The target is a YvdT-like transcriptional regulator from Actinomycetes.

Target sequence: MARWEPDAYGRLRDAALSLFIEQGFEKTTVAQIAERAGLNRRTFFHHFADKREVVFAGQGEADALIATEIRAQPDSVGPLHAAAAGLKLLARSTEQYREGAVKLGPVIAASPELQERELAKRADLAGTIAAALRERGTADQTAVIAGWAAVAAFFVARNRWNQPANRRTLAGLIDESLEQFVSAAVTPGDSTAGPGVPDGHGLLDPLR

Starting minibinder: MSKAEKIEKAFVKFQREMVKVQLKLNKKFQKAFKKAQKNGKSKKDFQKIYKNFQKDMDKGLSKIFNEFIKELKKIRKS

Predicted complex (target, then binder):
């Protein structure tokens, strides 16, 4: 079935995001969100712990999908490129929502509360990526650094992607940022990387 | 320090600087936004303030990222 009626969750999310754009995050109350959605405050709290969670809804599922994609990468793929594959999966699924993300950008930027939450979510994502890399057999220190590097590249890319004049895809911007990082980290002819992994893909590996 | 230790130190500094610049520019934007709101500024004025914020953020994050890349290159070659 190609057409779906909005469920309570979707109606609340859409109402909240619309109100945040119309009147700002701080001025918007849960009561207003519920009323706009044709629901009540009890139904809101059934789906969201607070109005901040509406902005970051689906983050847990997104992080899990990223981790699954990283773990599924062929053994020949090095840690940073495996992390990038996970982030690009998210990037491709997010591309259709760019127009909304651009409109929501000033709302998020104007709210200290949302900015603090965003920074915390960045740290959570780095940890998730590192854990997925460790499950692939990546050494602990390499996994942590690859996770941080991937998240940094992702957030530079996302900041550019959100600019109204941008016409580049998020996945393409991630590739650009990672290419710069990979070029800096690799010393040709100095690698002892494992089977099926091209020399020079390891983030820390020039000294091994 | 070993190269591994130098790389780790560079990552810690990089992450710290990324957070610092984001917090600094967020605070600058939030002050400008509230002042414009208080003064009854137009929609075009708010759009300009946000555009300047985006430009400053892109420059700041890119500078820190590029400095980190340069530091990694130095460590690799040492």
């Amino acid at each position: 079935m190609a057409r779906w009626e909005p469920d309570a969750y979707g109606r609340l999310r859409d109402a909240a995001l619309s109100l945040f754009i119309e009147q700002g995050f701080e001025k918007t109350t849960v009561a207003q969100i519920a009323e706009r959605a044709g629901l009540n405050r009890r139904t809101f709290f059934h789906h969201f712990a607070d109005k901040r969670e509406v902005v970051f809804a689906g983050q847990g599922e997104a992080d899990a999908l990223i981790a699954t994609e990283i773990r599924a990468q062929p053994d020949s793929v090095g840690p940073l490129h495996a992390a990038a594959a996970g982030l690009k999966l998210l990037a491709r699924s997010t591309e259709q929502y760019r127009e909304g993300a651009v409109k929501l950008g000033p709302v998020i930027a104007a709210s200290p509360e949302l900015q603090e939450r965003e920074l915390a979510k960045r740290a959570d994502l780095a940890g998730t990526i590192a854990a997925a890399l460790r499950e692939r057999g990546t050494a602990d220190q390499t996994a942590v650094i690859a996770g941080w590097a991937a998240v940094a590249a992702f957030f530079v890319a996302r900041n550019r992607w959100n600019q109204p004049a941008n016409r580049r895809t998020l996945a393409g911007l991630i590739d650009e940022s990672l290419e710069q990082f990979v070029s800096a980290a690799v010393t040709p002819g100095d690698s002892t990387a494992g089977p099926g992994v091209p020399d020079g893909h390891g983030l820390l590996d020039p000294l091994r | 320090m070993s190269k591994a230790e130098k790389i780790e130190k560079a990552f810690v500094k990089f992450q710290r600087e990324m957070v610092k610049v984001q917090l600094k520019l967020n605070k600058k934007f939030q002050k400008a936004f509230k002042k414009a709101q208080k003064n009854g500024k137009s929609k075009k004025d708010f759009q300009k303030i946000y555009k300047n914020f985006q430009k400053d953020m892109d420059k700041g994050l890119s500078k820190i990222f590029n400095e980190f890349i340069k530091e990694l290159k130095k460590i690799r070659k040492s």

All structures and binding outcomes here are computed predictions, not measurements.

If we mutate binder Gln30 to Phe and Tyr50 to Phe, does it hold the target any differently?

Prediction: Yes, it holds far less well. Gln30, in helix 1, hydrogen-bonds to the backbone of target Ala109, while Tyr50, in helix 2, rests against target Gly105 and Pro106. Phenylalanine removes a polar group from each, but the candidate has no reliable pose to show which loss matters.

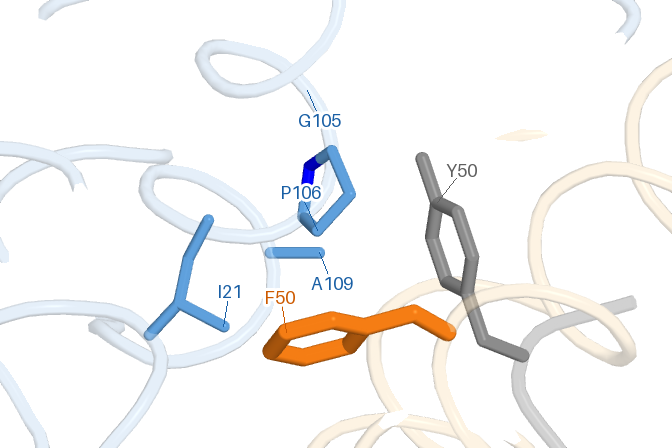
Tyr50 to Phe near target Gly105 and Pro106, with the old side chain gray, the new one orange and target residues blue. Dashes in these pictures mark polar contacts in a single prediction; the text follows the consensus of the predictions, so the two can differ.

What do Tyr50 to Phe and Phe65 to Tyr do to complex formation?

Prediction: It is strongly disfavoured. Binder Phe65 originally touches target Phe181, and again the new pose is too uncertain to read. Both candidates lose the Tyr50 hydroxyl, making it a suspect, though that mutation is never tested alone.

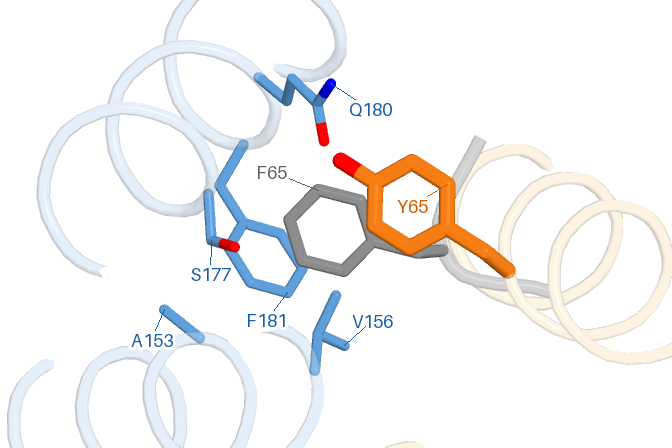
Phe65 to Tyr near target Val156, Gln180 and Phe181.

How would you describe the impact of Gln22 to Glu and Phe65 to Tyr on binding?

Prediction: Positive, most likely. At binder position 22, a hydrogen bond to target Arg122 becomes a salt bridge. Tyr65 keeps target Phe181, adds Val156 and hydrogen-bonds to Gln180. The pose shifts, sacrificing a salt bridge between binder Asp58 and target Arg160. Either mutation may supply the gain, and both carry forward in the best design so far.

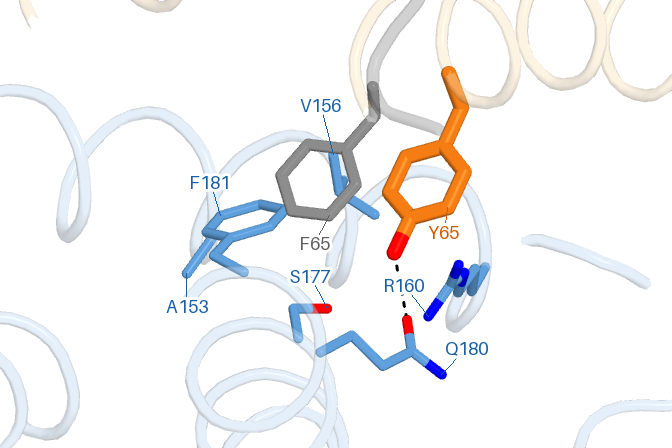
Phe65 to Tyr among target Val156, Arg160, Gln180 and Phe181.

Do Phe11 to Tyr, Lys27 to Tyr and Tyr65 to Trp weaken or strengthen the grip?

Prediction: They weaken it greatly. Binder Phe11 nestles among target Trp148, Ala149, Ala152 and Phe181. In a shifted pose, tyrosine keeps only Trp148, hydrogen-bonding to its backbone, so a hydroxyl may suit this greasy patch poorly. Binder position 27 loses its faint contacts, while Trp65 touches more of the target, which need not mean a better fit.

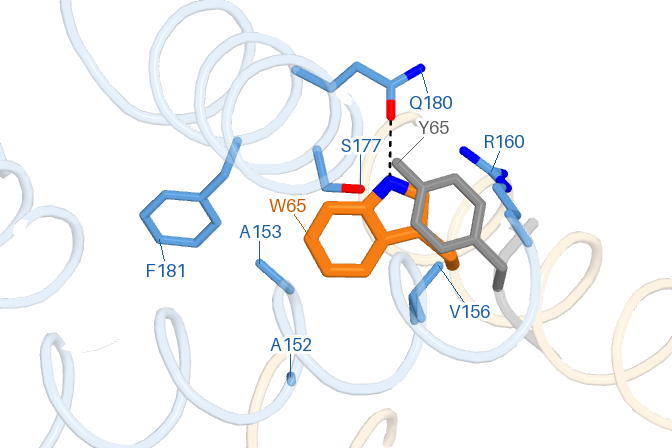
Tyr65 to Trp near target Ala152, Val156, Gln180 and Phe181.

Would Lys34 to Ala with Met57 to Lys be preferred over the best design so far?

Prediction: No, the existing design binds far better. Binder position 34 makes no lasting contact either way. Met57 only grazes target Asn159; lysine leans on it but brings a positive charge near target Arg122. Repulsion plausibly explains the loss and the shifted pose.

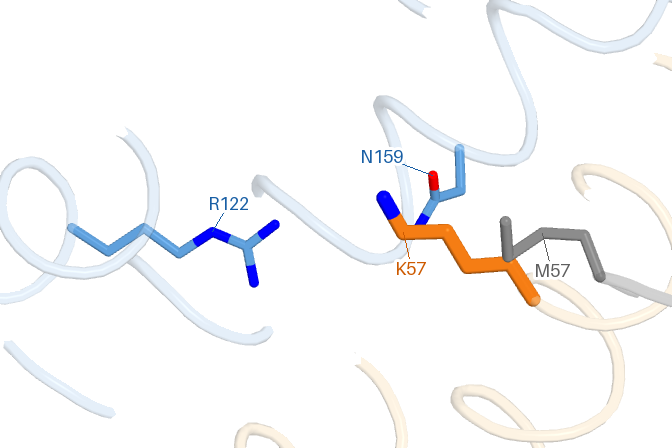
Met57 to Lys beside target Arg122 and Asn159.

What is the binding outcome of Lys55 to His and Ile69 to Leu?

Prediction: Essentially unchanged binding. Binder position 55 stays clear of the target, and position 69 trades target Ala184 for Phe181, one hydrophobic contact for another. Neither mutation is kept.

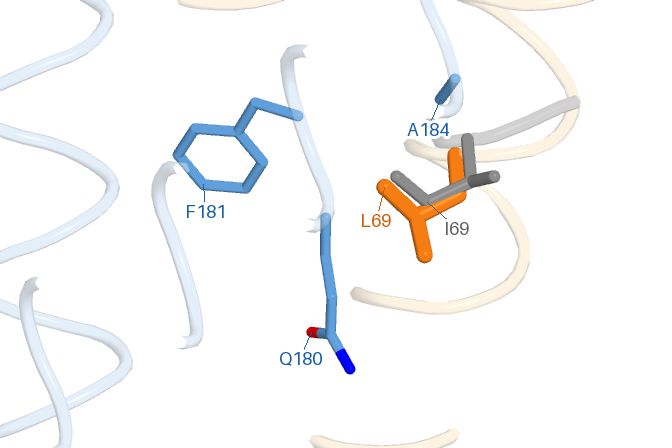
Ile69 to Leu near target Gln180, Phe181 and Ala184.

If we swap in Val19 to Ala, Leu23 to Glu and Phe68 to His, does the hold change?

Prediction: Yes, it loosens sharply. Binder Val19 lies against target Gln115, Glu118 and Arg122, and Leu23 against target Ala110 and Gln115. Both replacements lose contact as the pose shifts, suggesting this stretch of helix 1 needs nonpolar bulk. His68 still meets target Phe181, though with a more polar ring.

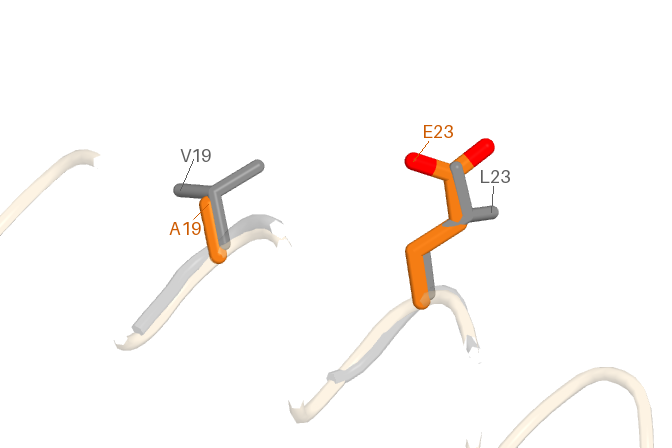
Val19 to Ala and Leu23 to Glu, with the old binder overlaid on the new pose and no target residue near enough to draw.

How do Ala4 to Gln, Gln30 to Tyr and Lys51 to Asp affect complex formation?

Prediction: It is favoured. The longer Gln4 keeps target Gln141 and also reaches Ile145. Tyr30 exchanges a hydrogen bond to the backbone of target Val107 for contact with Ala110. Binder position 51, previously out of reach, now brushes target Pro164. Extra surface coverage may help, but no single mutation can claim the credit. All three carry forward.

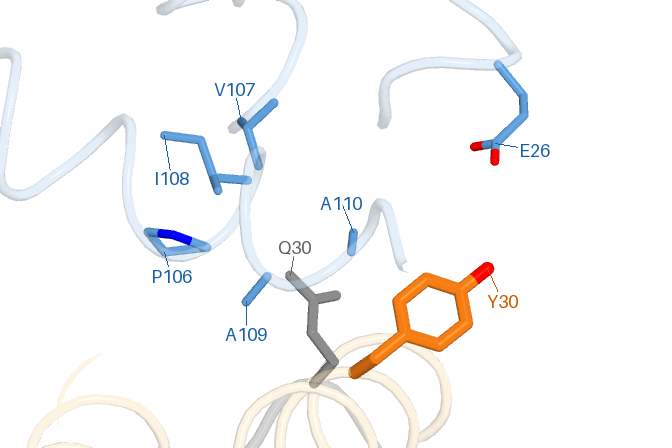
Gln30 to Tyr near target Val107, Ala109 and Ala110.

What impact do Met18 to Gly, Gln54 to Leu and Leu72 to Val have?

Prediction: Very negative, most likely. Binder Met18 covers target Phe155 and Val156, Gln54 hydrogen-bonds to target Gln163, and Leu72 touches target Ala184. No dependable pose emerges. Glycine removes a side chain and tends to destabilise helices, leucine's side chain cannot hydrogen-bond, and valine shortens the reach, so any could contribute.

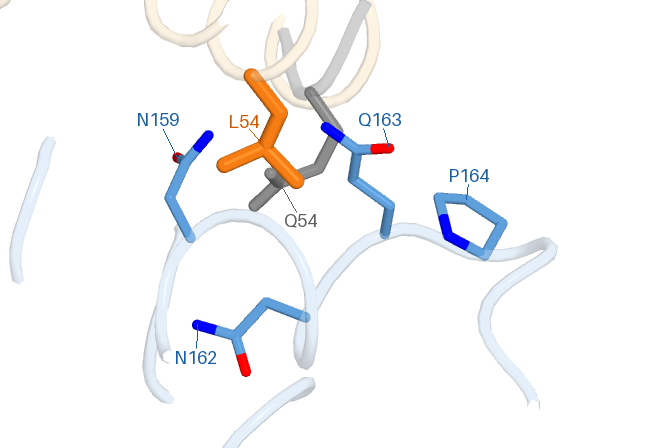
Gln54 to Leu near target Asn162, Gln163 and Pro164.

Is the grip stronger or weaker with Gln15 to Met, Phe53 to Tyr and Gln54 to Leu?

Prediction: Much weaker. Met15 retains target Trp148 and Ala152 but loses glutamine's hydrogen bond to Arg122. Leu54 touches target Asn162 and keeps the backbone bond to Gln163, yet forfeits the side-chain bond. Tyr53 newly meets target Ala109 in a shifted pose, apparently too little to repay those polar losses.

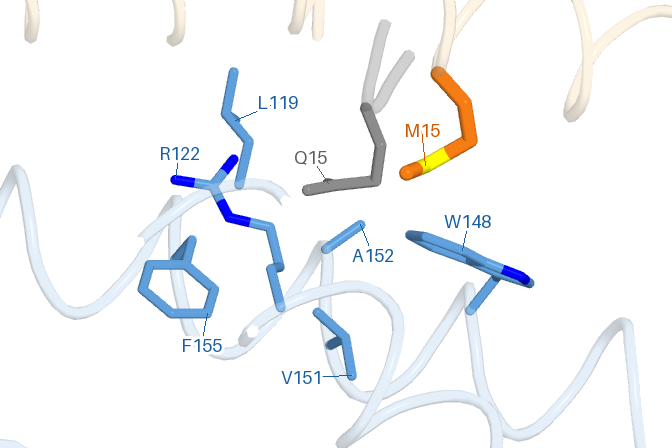
Gln15 to Met near target Arg122, Trp148 and Ala152.

Would Glu5 to Lys with Arg16 to Trp engage the target better than the best design so far?

Prediction: No, far worse. Binder Glu5 skims target Gln141 and Arg16 rests on target Leu119; neither replacement holds a contact. Binder Gln4 and Glu8 also lose their partners, suggesting that the start of helix 1 is disturbed.

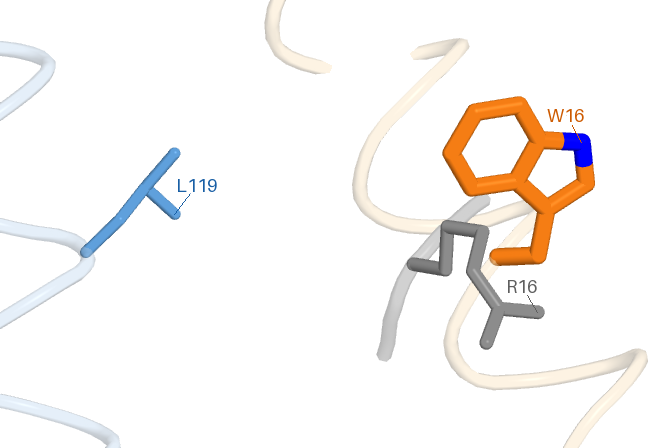
Arg16 to Trp beside target Leu119.

How does binding fare with Leu23 to His and Asp58 to Asn?

Prediction: Severely impaired binding. His23 loses leucine's contact with target Gln115, as glutamate did earlier. Asn58 still touches target Gln163 and adds Arg160, but gives up aspartate's hydrogen bond to Asn159. Either loss could be responsible.

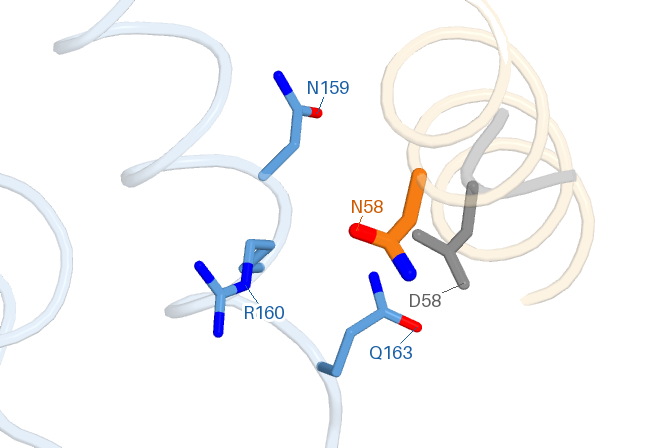
Asp58 to Asn near target Asn159, Arg160 and Gln163.

With Phe33 to Val, Asp58 to Glu and Leu61 to Ile, does the binder hold on any differently?

Prediction: Yes, less well. Binder position 33 remains off the target, and Ile61 preserves the contact with target Asn159. Glu58 keeps its charge and touches target Gln163, but misses the Asn159 hydrogen bond, hinting that length matters too. Binder Gln54 also loses its side-chain bond to target Gln163.

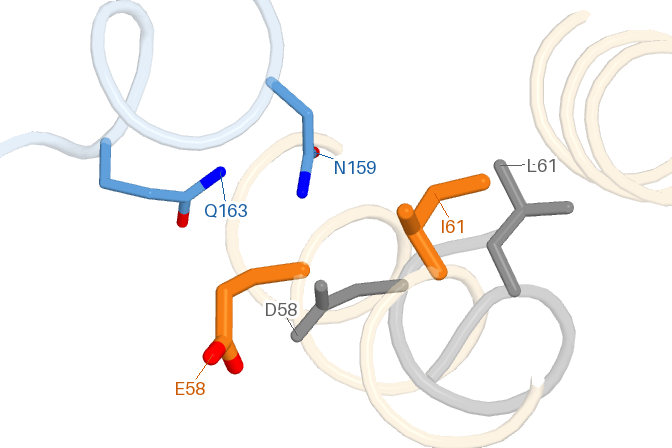
Asp58 to Glu and Leu61 to Ile near target Asn159 and Gln163.

What happens to complex formation with Val12 to Gln, Arg16 to Gln and Arg76 to Lys?

Prediction: It is heavily disfavoured. The glutamines let go of target Trp148 and Leu119, respectively. Binder Arg76 hydrogen-bonds to the backbone of target Ser183 and lies along Ala185 to Pro188, whereas lysine merely grazes target Leu203. Arginine's broad, flat tip may offer what charge alone cannot.

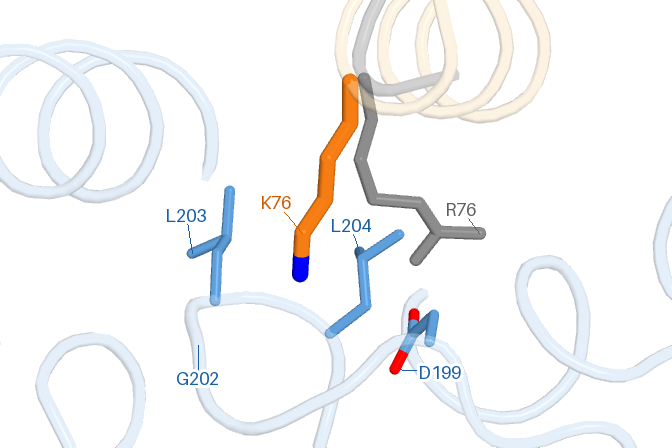
Arg76 to Lys near target Leu203 and Leu204, with the old binder overlaid on the new pose.

How would you rate the impact of Leu61 to Asn and Ile69 to Leu?

Prediction: Strongly negative, most likely. Asn61 all but loses leucine's contact with target Asn159, while Leu69 keeps target Ala184. Since Leu69 was tolerated in an earlier background, the polar Asn61 is the likelier cause.

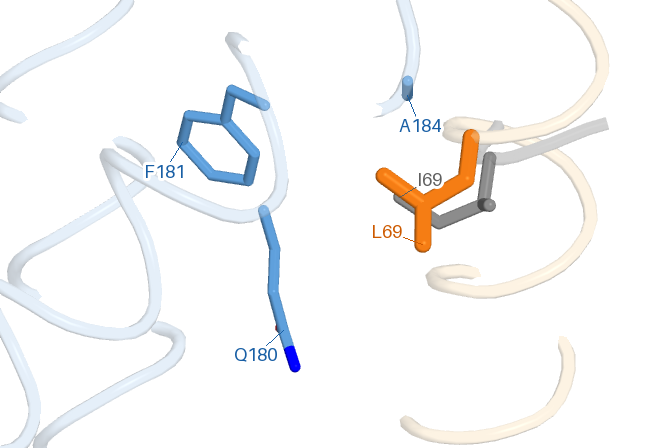
Ile69 to Leu beside target Gln180, Phe181 and Ala184.

The best design overall carries Gln4, Glu22, Tyr30, Asp51 and Tyr65. Its modelled interface is confident, and it is predicted to bind far better than the starting design.

Final sequence: MSKQEKIEKAFVKFQREMVKVELKLNKKFYKAFKKAQKNGKSKKDFQKIYDNFQKDMDKGLSKIYNEFIKELKKIRKS

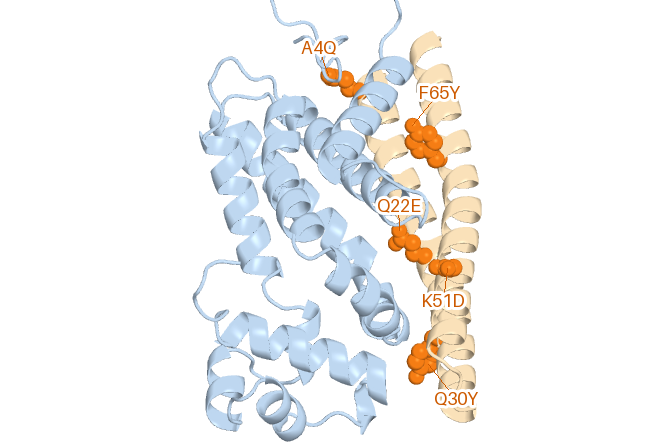
The final complex, with the target pale blue, the binder pale orange and the mutated side chains as orange spheres.

So what does this target want? The predictions, all from combined mutations, favour a hydrophobic binder face: Phe11 and Val12 on target Trp148, Met18 on target Phe155 and Val156, Val19 and Leu23 along the target's Gln115 to Arg122 stretch, and Leu61 against target Asn159. They favour Gln4, Arg16, Tyr30 and Tyr50 at the edges, and accept Ile or Leu at binder position 69.

They also favour well-matched polar partners: binder Gln15 and Glu22 for target Arg122, Gln54 for target Gln163, Asp58 for target Asn159, Tyr65 for target Gln180, and Arg76 for the backbone of target Ser183. They argue against adding positive charge near target Arg122, shrinking the hydrophobic contacts or making them polar, and assuming that a similar side chain will keep a hydrogen bond.